The target is a NIPSNAP family protein from Enterobacterales, and the binder is a 125-residue nanobody.

Target sequence: MSGTVREILQYQLKAGAGAAFHQIMLTQSLPLHRAAGIELKYSGISLIDEDRYCLIREFNSVEEMHASLEAFYASEAWLCGPRQQIIAAIESSHRVIIAG

Starting nanobody: QVQLQESGGGLVQAGGSLRLSCTTSGFTFSIPVLSWFRQAPGEEREFVGAIRLSDGSTYYADSVKGRFTISRDNAKNTFYLQMNSLKTEDTAVYYCAALLFGDSLRVSPSVVDYWGQGTQVTVSS

The predicted pose of the binder on its target:
Amino acid sequence: MSGTVREILQYQLKAGAGAAFHQIMLTQSLPLHRAAGIELKYSGISLIDEDRYCLIREFNSVEEMHASLEAFYASEAWLCGPRQQIIAAIESSHRVIIAG
Amino acid sequence: QVQLQESGGGLVQAGGSLRLSCTTSGFTFSIPVLSWFRQAPGEEREFVGAIRLSDGSTYYADSVKGRFTISRDNAKNTFYLQMNSLKTEDTAVYYCAALLFGDSLRVSPSVVDYWGQGTQVTVSS
């Protein structure tokens, strides 16, 4: 029985926001993900568009994904840390959840 | 542009029912959770309930549990709040809210990414 799920996020960033966004991810958001025990399979700027970003996260089940993301995005570290800057940089986002 | 627009508010007698609608338009975002909040004069916004779009799970504040129901029209970008057995303390401006980050059904105002403009519900005794 498959339990593992993979979440693929793609962000279209506001024009010119990519460098600053990448820095926020590297110095704040990704360390917070690791501290929360969230498995990061990929994070990075598109090789052909510095204002497009991809984040891939993995979870042991759909239920664990819901619980882990609920705890992470409600955490003080996220809310008082990178949240506002990340939201300000994103023009659009798309999310797909597939079997891992 | 992304918009959340509430409608269906109005004046209703205690014990009555009212159905609010939230229409989503211009979305280029995957929305994992939609939520309803309300705000009475001089108070902070209060969580009413939420629905997770991936599995249809719902969660309600204790003050409205059993009286209010959140539902979605699968054929349209419309979400509803059915309010039954209304009380005068349900008087408030009701807001639709969308989360872009997280799957939480227990939603605080600080995690909300988009707010609607609100619709007034007044319950008279």

The site on the target spans helix residues H66, E70, Y73, W78, L79, R83 and I86 to A88, loop residue I90, and strand residues Y11 and E91 to H94.

All structures and binding effects here are computed predictions; none was measured in a lab. Each trial changes the best nanobody so far, the incumbent, beginning with a design that has no reliable placement on the target. Residues are numbered sequentially, without an antibody numbering scheme.

## Trial 1: T28Y

Problem: Would T28Y, in CDR1, make the binder better?

Solution: Probably not; it looks worse in the prediction. Neither the small threonine nor the bulky tyrosine gives a settled complex, so there are no contacts to explain the drop.

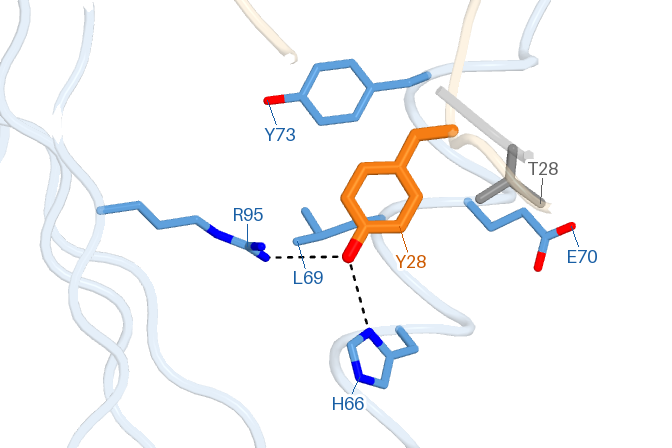
T28Y near target H66, E70 and Y73, with the old binder overlaid on the new pose, the old side chain gray, the new one orange and target residues blue. Here and below, any dashes link polar atoms that lie close in one sampled model; the text counts only contacts that most of the models share.

## Trial 2: T28E

Problem: Is T28E an improvement over the incumbent?

Solution: No, it is predicted to be on par. A negative charge here leaves the placement uncertain, and the starting design stays.

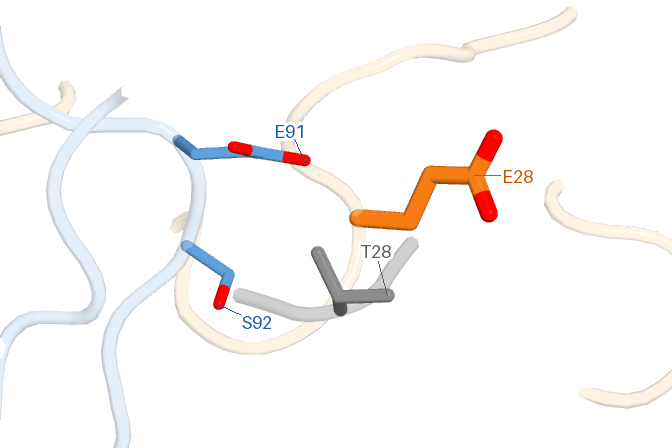
T28E with target E91 and S92.

## Trial 3: L99R

Problem: What is the verdict on L99R, in CDR3: help, hindrance or neither?

Solution: A predicted help. The nanobody now takes up a defined position, with R99 forming a salt bridge to target E70. Leucine cannot pair with that acid, so the new charge plausibly anchors the loop. L99R is carried forward.

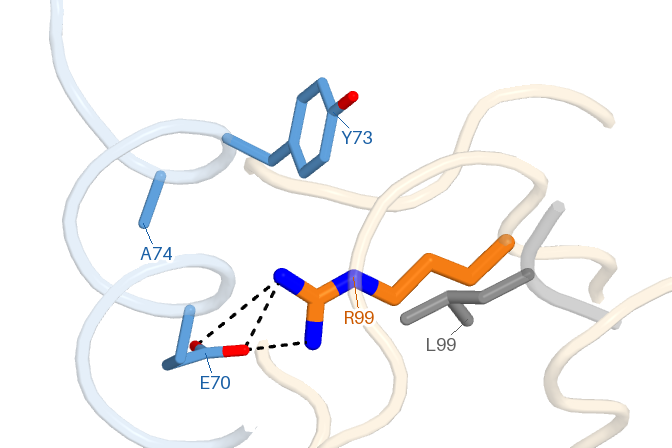
L99R with target E70, Y73 and A74.

## Trial 4: S110T

Problem: Does S110T, in CDR3, compromise binding?

Solution: No, predicted binding is intact but no better, so the incumbent stays. Serine only grazes target L79 and R83, while threonine makes a backbone hydrogen bond to R83. Binder T28 gains a hydrogen bond to target S92, but binder F29 loses its packing against target I90 and E91, perhaps offsetting the gains.

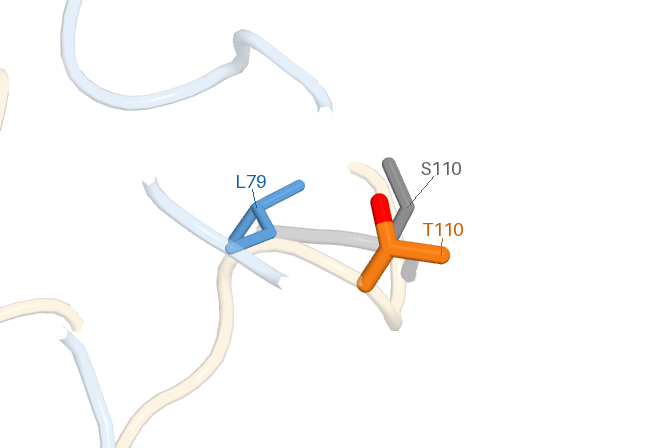
S110T beside target L79.

## Trial 5: D103E

Problem: Is binding better after D103E, in CDR3, or not?

Solution: Not better; it is modelled as unchanged. Both acids hydrogen-bond to target H66 and form a salt bridge with target R95. The longer glutamate also rests against H66, and it and binder S104 add backbone hydrogen bonds to target E70, without evident benefit.

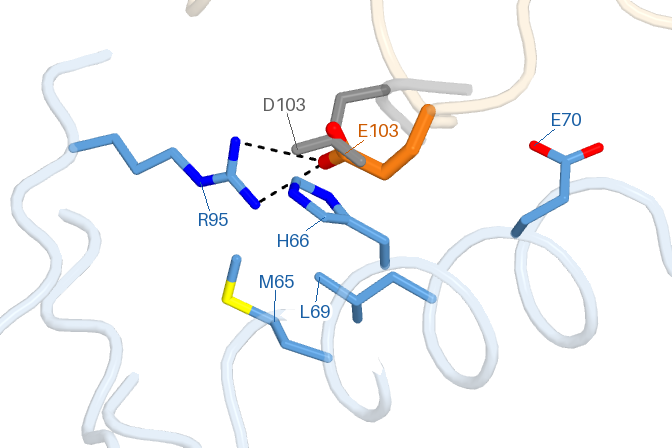
D103E with target H66, E70 and R95.

## Trial 6: F29E

Problem: Would F29E, in CDR1, make the binder better?

Solution: Probably not; predicted binding looks unchanged. Phenylalanine lies along target I90 to S93, whereas glutamate just brushes target S93 and H94. That aromatic packing seems dispensable in this design.

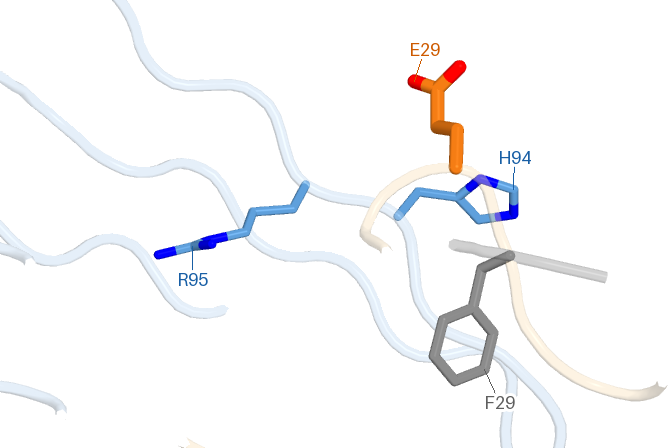
F29E near target H94 and R95, with the old binder overlaid on the new pose.

## Trial 7: R99L/F101G/S110K

Problem: Does the CDR3 variant R99L/F101G/S110K improve on the incumbent?

Solution: No, it is predicted to be a long step backward. The defined complex is lost, including R99's bridge to target E70, S110's light contacts, and F101's fit among target Y11, Y73, W78, I86, I87 and I90. Glycine has no side chain to fill that hydrophobic pocket, though no single change can be blamed.

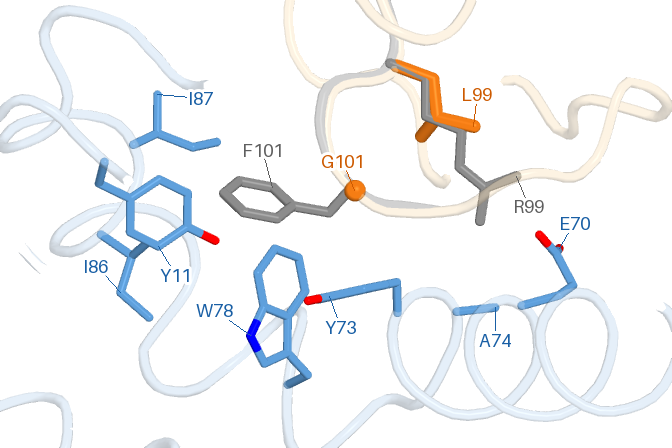
F101G and R99L overlaid on the earlier pose, near target E70, Y73, W78 and I87.

## Trial 8: R99Q/G102S/D113S

Problem: Is R99Q/G102S/D113S, all in CDR3, a help, a hindrance or neither?

Solution: A predicted hindrance, with the placement again uncertain. Neutral side chains cannot keep the salt bridges from R99 to target E70 and from D113 to target R83. D113 also leans on target I87 in the incumbent, and G102S adds bulk beside target Y73. Any of these could matter.

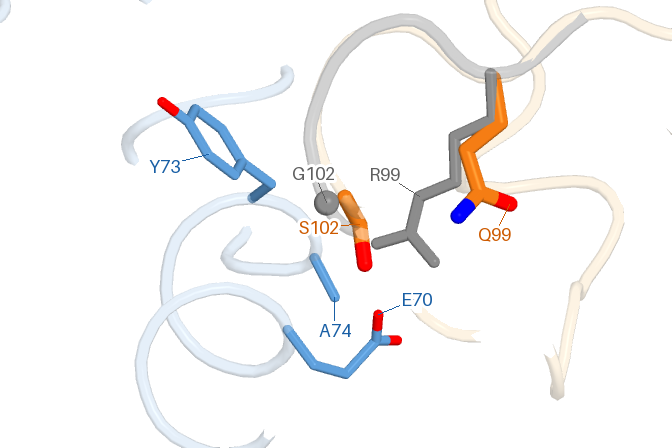
G102S and R99Q overlaid on the earlier pose, near target E70, Y73 and A74.

## Trial 9: G26F/D103R/S110T

Problem: Tell me whether G26F/D103R/S110T compromises binding.

Solution: It doesn't; it strengthens predicted binding, and all three changes are kept. In CDR1, F26 just reaches target E91, where glycine has no lasting contact. R103 trades aspartate's bonds to target H66 and R95 for packing against H66 and a backbone hydrogen bond to target E70. T110 adds a backbone hydrogen bond to target R83, while binder F101 loses target I86 and I90. S110T alone is neutral in trial 4, but the gain cannot be assigned to any one change.

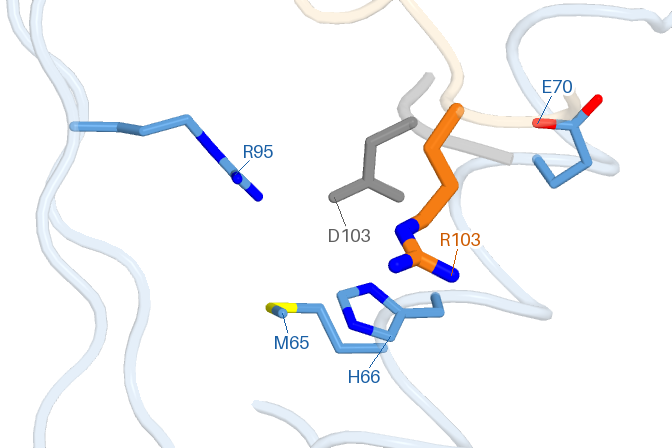
D103R with target H66, E70 and R95.

## Trial 10: G102W

Problem: Is binding better after G102W, in CDR3?

Solution: No, it is computed to be far worse. Glycine sits lightly against target E70 and Y73, and with tryptophan no dependable complex emerges. The loop may have no room for a side chain here.

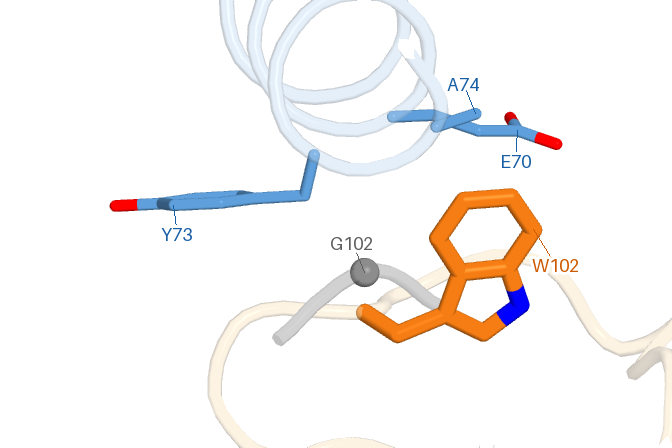
G102W with target E70, Y73 and A74.

## Trial 11: R99L/R103D/T110G

Problem: Would R99L/R103D/T110G make the binder better?

Solution: Probably not; the prediction is much worse. L99 loses the bridge to target E70, G110 loses the backbone bond to target R83, and binder L100 leaves target I87. D103 regains its bonds to target H66 and R95, and binder S30 picks up target H94 and R95, evidently without compensating. This fits an anchoring role for R99 but does not isolate it.

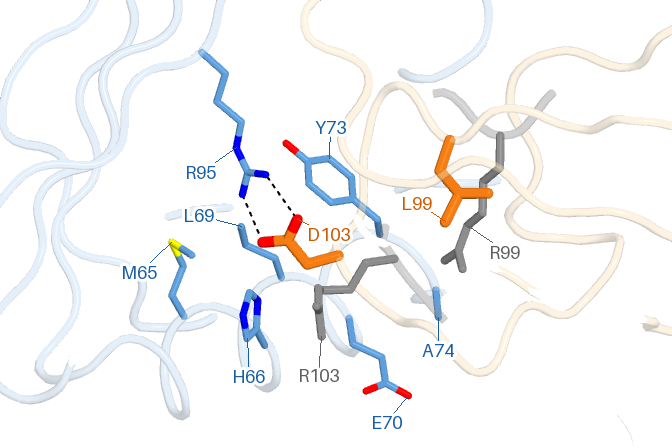
R103D and R99L with target H66, E70, Y73 and R95.

## Trial 12: S30N

Problem: Is S30N, in CDR1, an improvement over the incumbent?

Solution: No, it is modelled as on par. Serine skims target S93, while the longer asparagine nestles against it and hydrogen-bonds to its backbone. The closer contact brings no apparent advantage, so S30 stays.

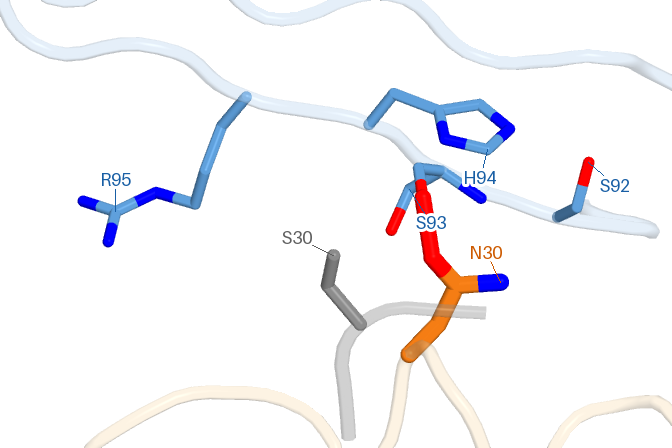
S30N with target S92, S93, H94 and R95.

## Trial 13: F101P

Problem: What is the verdict on F101P: help, hindrance or neither?

Solution: A severe predicted hindrance. Phenylalanine fits against target Y73, W78 and I87, whereas the proline variant finds no convincing position. Proline both removes the aromatic ring and constrains the CDR3 backbone, and either could be responsible.

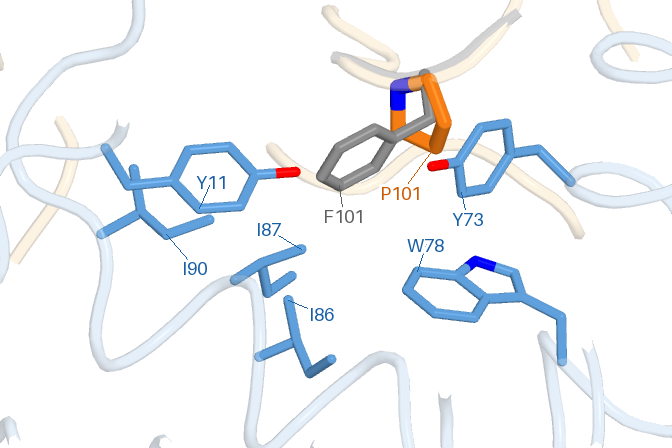
F101P overlaid on the earlier pose, among target Y11, Y73, W78, I86, I87 and I90.

## Trial 14: G102A

Problem: Does G102A compromise binding?

Solution: Yes, predicted binding is badly compromised. Even a methyl group beside target E70 and Y73 unsettles the complex. Since alanine and tryptophan both fare poorly, the loop probably needs glycine's tiny size or its unusual backbone angles.

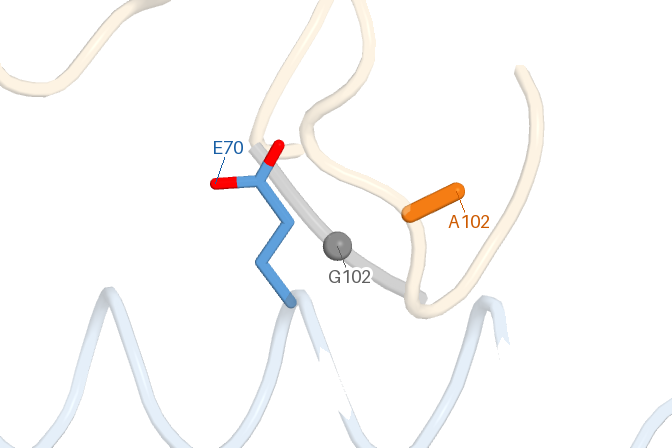
G102A beside target E70.

## Trial 15: L53T

Problem: Is binding better after L53T, in CDR2, or not?

Solution: Far better in the prediction, and L53T joins the incumbent. Neither leucine nor the smaller, polar threonine keeps contact with the target, so the effect appears indirect. The nanobody shifts: its Q1 meets target A88, V2 forms a backbone-to-backbone hydrogen bond with target I90, and F26 settles against target S92. Binder L100 and V111 let go of target I87 and A74, respectively. The contacts do not explain what drives the shift.

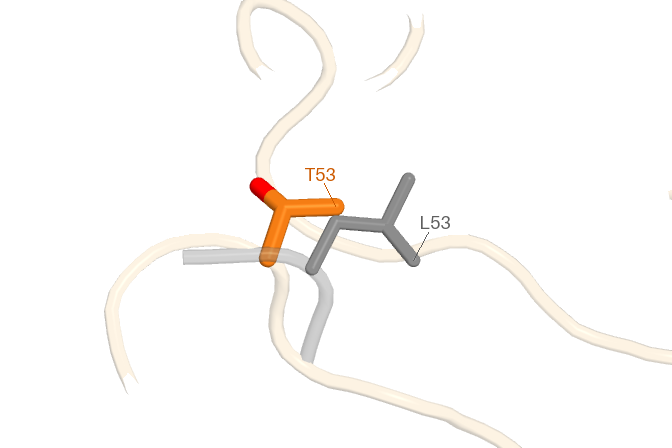
L53T, with no target residue close enough to draw.

## Trial 16: F26G

Problem: Would reverting with F26G make the binder better?

Solution: Probably not; predicted binding looks far worse. Glycine cannot replace the ring lying against target S92 and S93, and the nanobody moves. Binder Q1 loses target A88, and V2 and L100 lose target I90, although binder S104 and V111 gain target E70 and A74. The ring may help hold the nanobody's N-terminus in place.

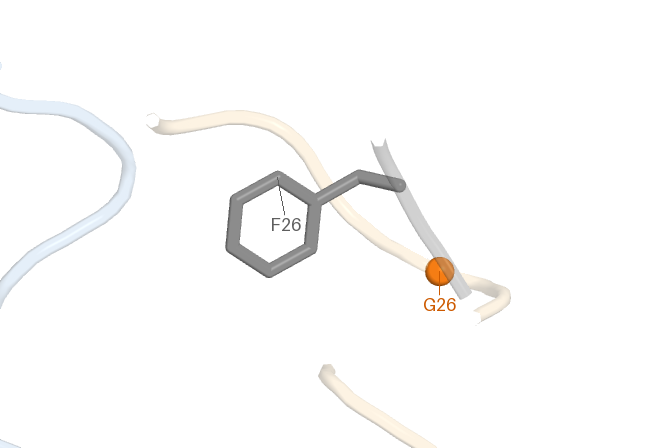
F26G, with the old binder overlaid on the new pose and no target residue near enough to show.

## Trial 17: S30N

Problem: Is S30N an improvement now that the incumbent carries T53?

Solution: No, it is a predicted step backward. Serine grazes target S93 and H94, and asparagine adds only a glancing contact with target S92. Binder F26 trades target S93 for E91 and V111 gains target A74, while the N-terminal contacts disappear. Disturbing that newer arrangement may be why a previously neutral change now has a cost.

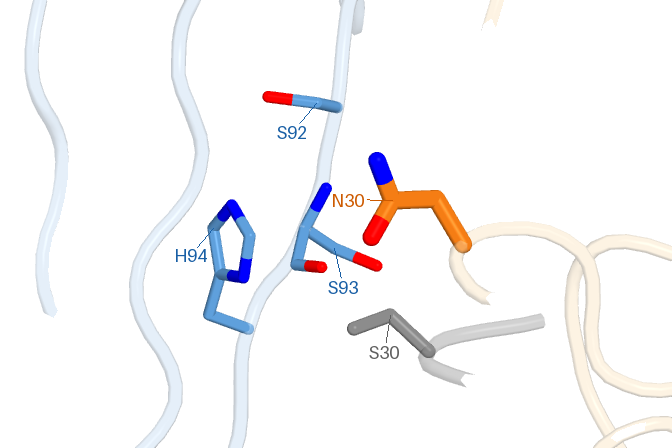
S30N with target S92, S93 and H94.

## Trial 18: F26G/R103D/T110S

Problem: Is F26G/R103D/T110S a help, a hindrance or neither?

Solution: A large hindrance, as computed. G26 gives up target S92 and S93, S110 loses the backbone bond to target R83, and D103 exchanges arginine's contacts for bonds to target H66 and R95. The nanobody shifts, and its Q1, V2 and L100 lose their hold on target A88 and I90. F26G alone is also very costly, so the other two reversions' share is unknown.

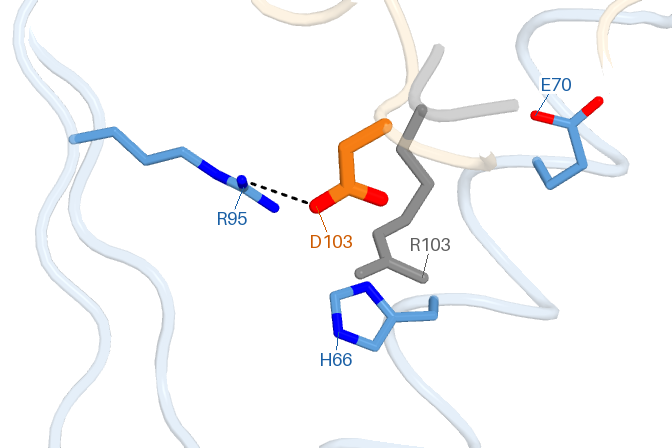
R103D with target H66, E70 and R95.

## Trial 19: F26K

Problem: Tell me whether F26K compromises binding.

Solution: Yes, severely, according to the prediction. Lysine finds no steady partner in place of target S92 and S93, and the same contacts with target A88 and I90 vanish. Binder F29, L100 and V111 instead meet target S92, I87 and A74. Taken with F26G, this suggests the position needs a flat or hydrophobic surface that a flexible, charged chain lacks.

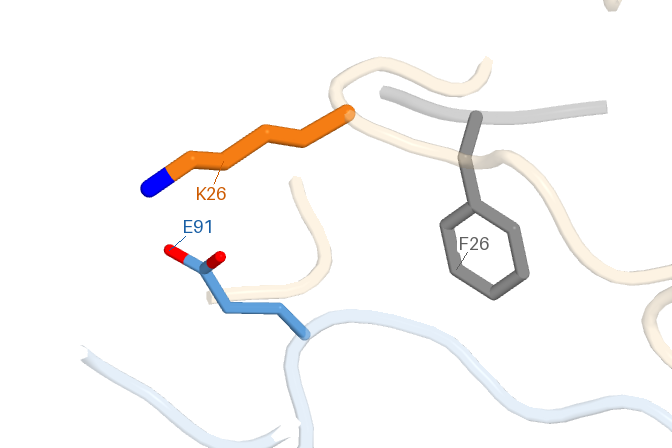
F26K near target E91, with the old binder overlaid on the new pose.

## What the target wants

The best design carries G26F/L53T/L99R/D103R/S110T. It is predicted to bind far better than the start, with a confidently modelled interface.

Final nanobody: QVQLQESGGGLVQAGGSLRLSCTTSFFTFSIPVLSWFRQAPGEEREFVGAIRTSDGSTYYADSVKGRFTISRDNAKNTFYLQMNSLKTEDTAVYYCAARLFGRSLRVSPTVVDYWGQGTQVTVSS

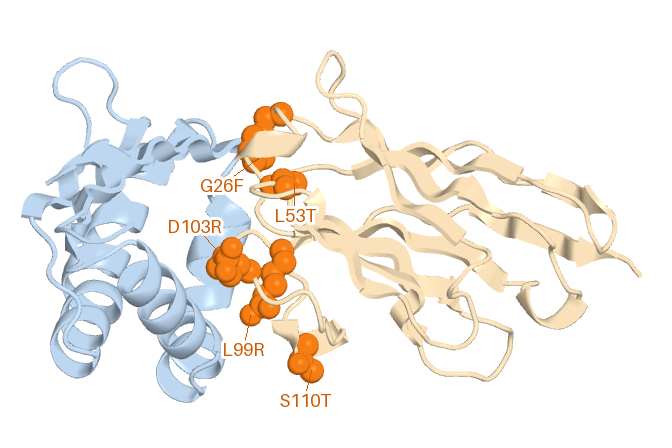
The final complex, with the target pale blue, the binder pale orange and side chains that differ from the start as orange spheres.

The predictions favor an interface carried by CDR3, with a hydrophobic center and complementary charges. Binder F101 supplies an aromatic ring for the pocket around target Y73, W78 and I87, and L100 covers target I90 and S93. A positive R99 pairs with target E70, and a negative D113 with target R83, although D113 is never changed alone.

Backbone hydrogen bonds link binder R103 and S104 to target E70, and binder residues 110 to 112 to target R83, while binder Y114 holds target I87. Side-chain preferences at 103 and 110 remain unresolved.

Outside CDR3, the predictions favor phenylalanine at binder position 26, against target S92 and S93, and threonine over leucine at 53. With both present, the nanobody's N-terminus can reach target A88 and I90.

They argue against removing the charge at binder position 99, putting proline at 101, replacing glycine at 102, or using glycine or lysine at 26. Asparagine at 30 is also best avoided once T53 is present. An extra hydrogen bond often leaves predicted binding unchanged, so judge each change by its effect on the whole interface.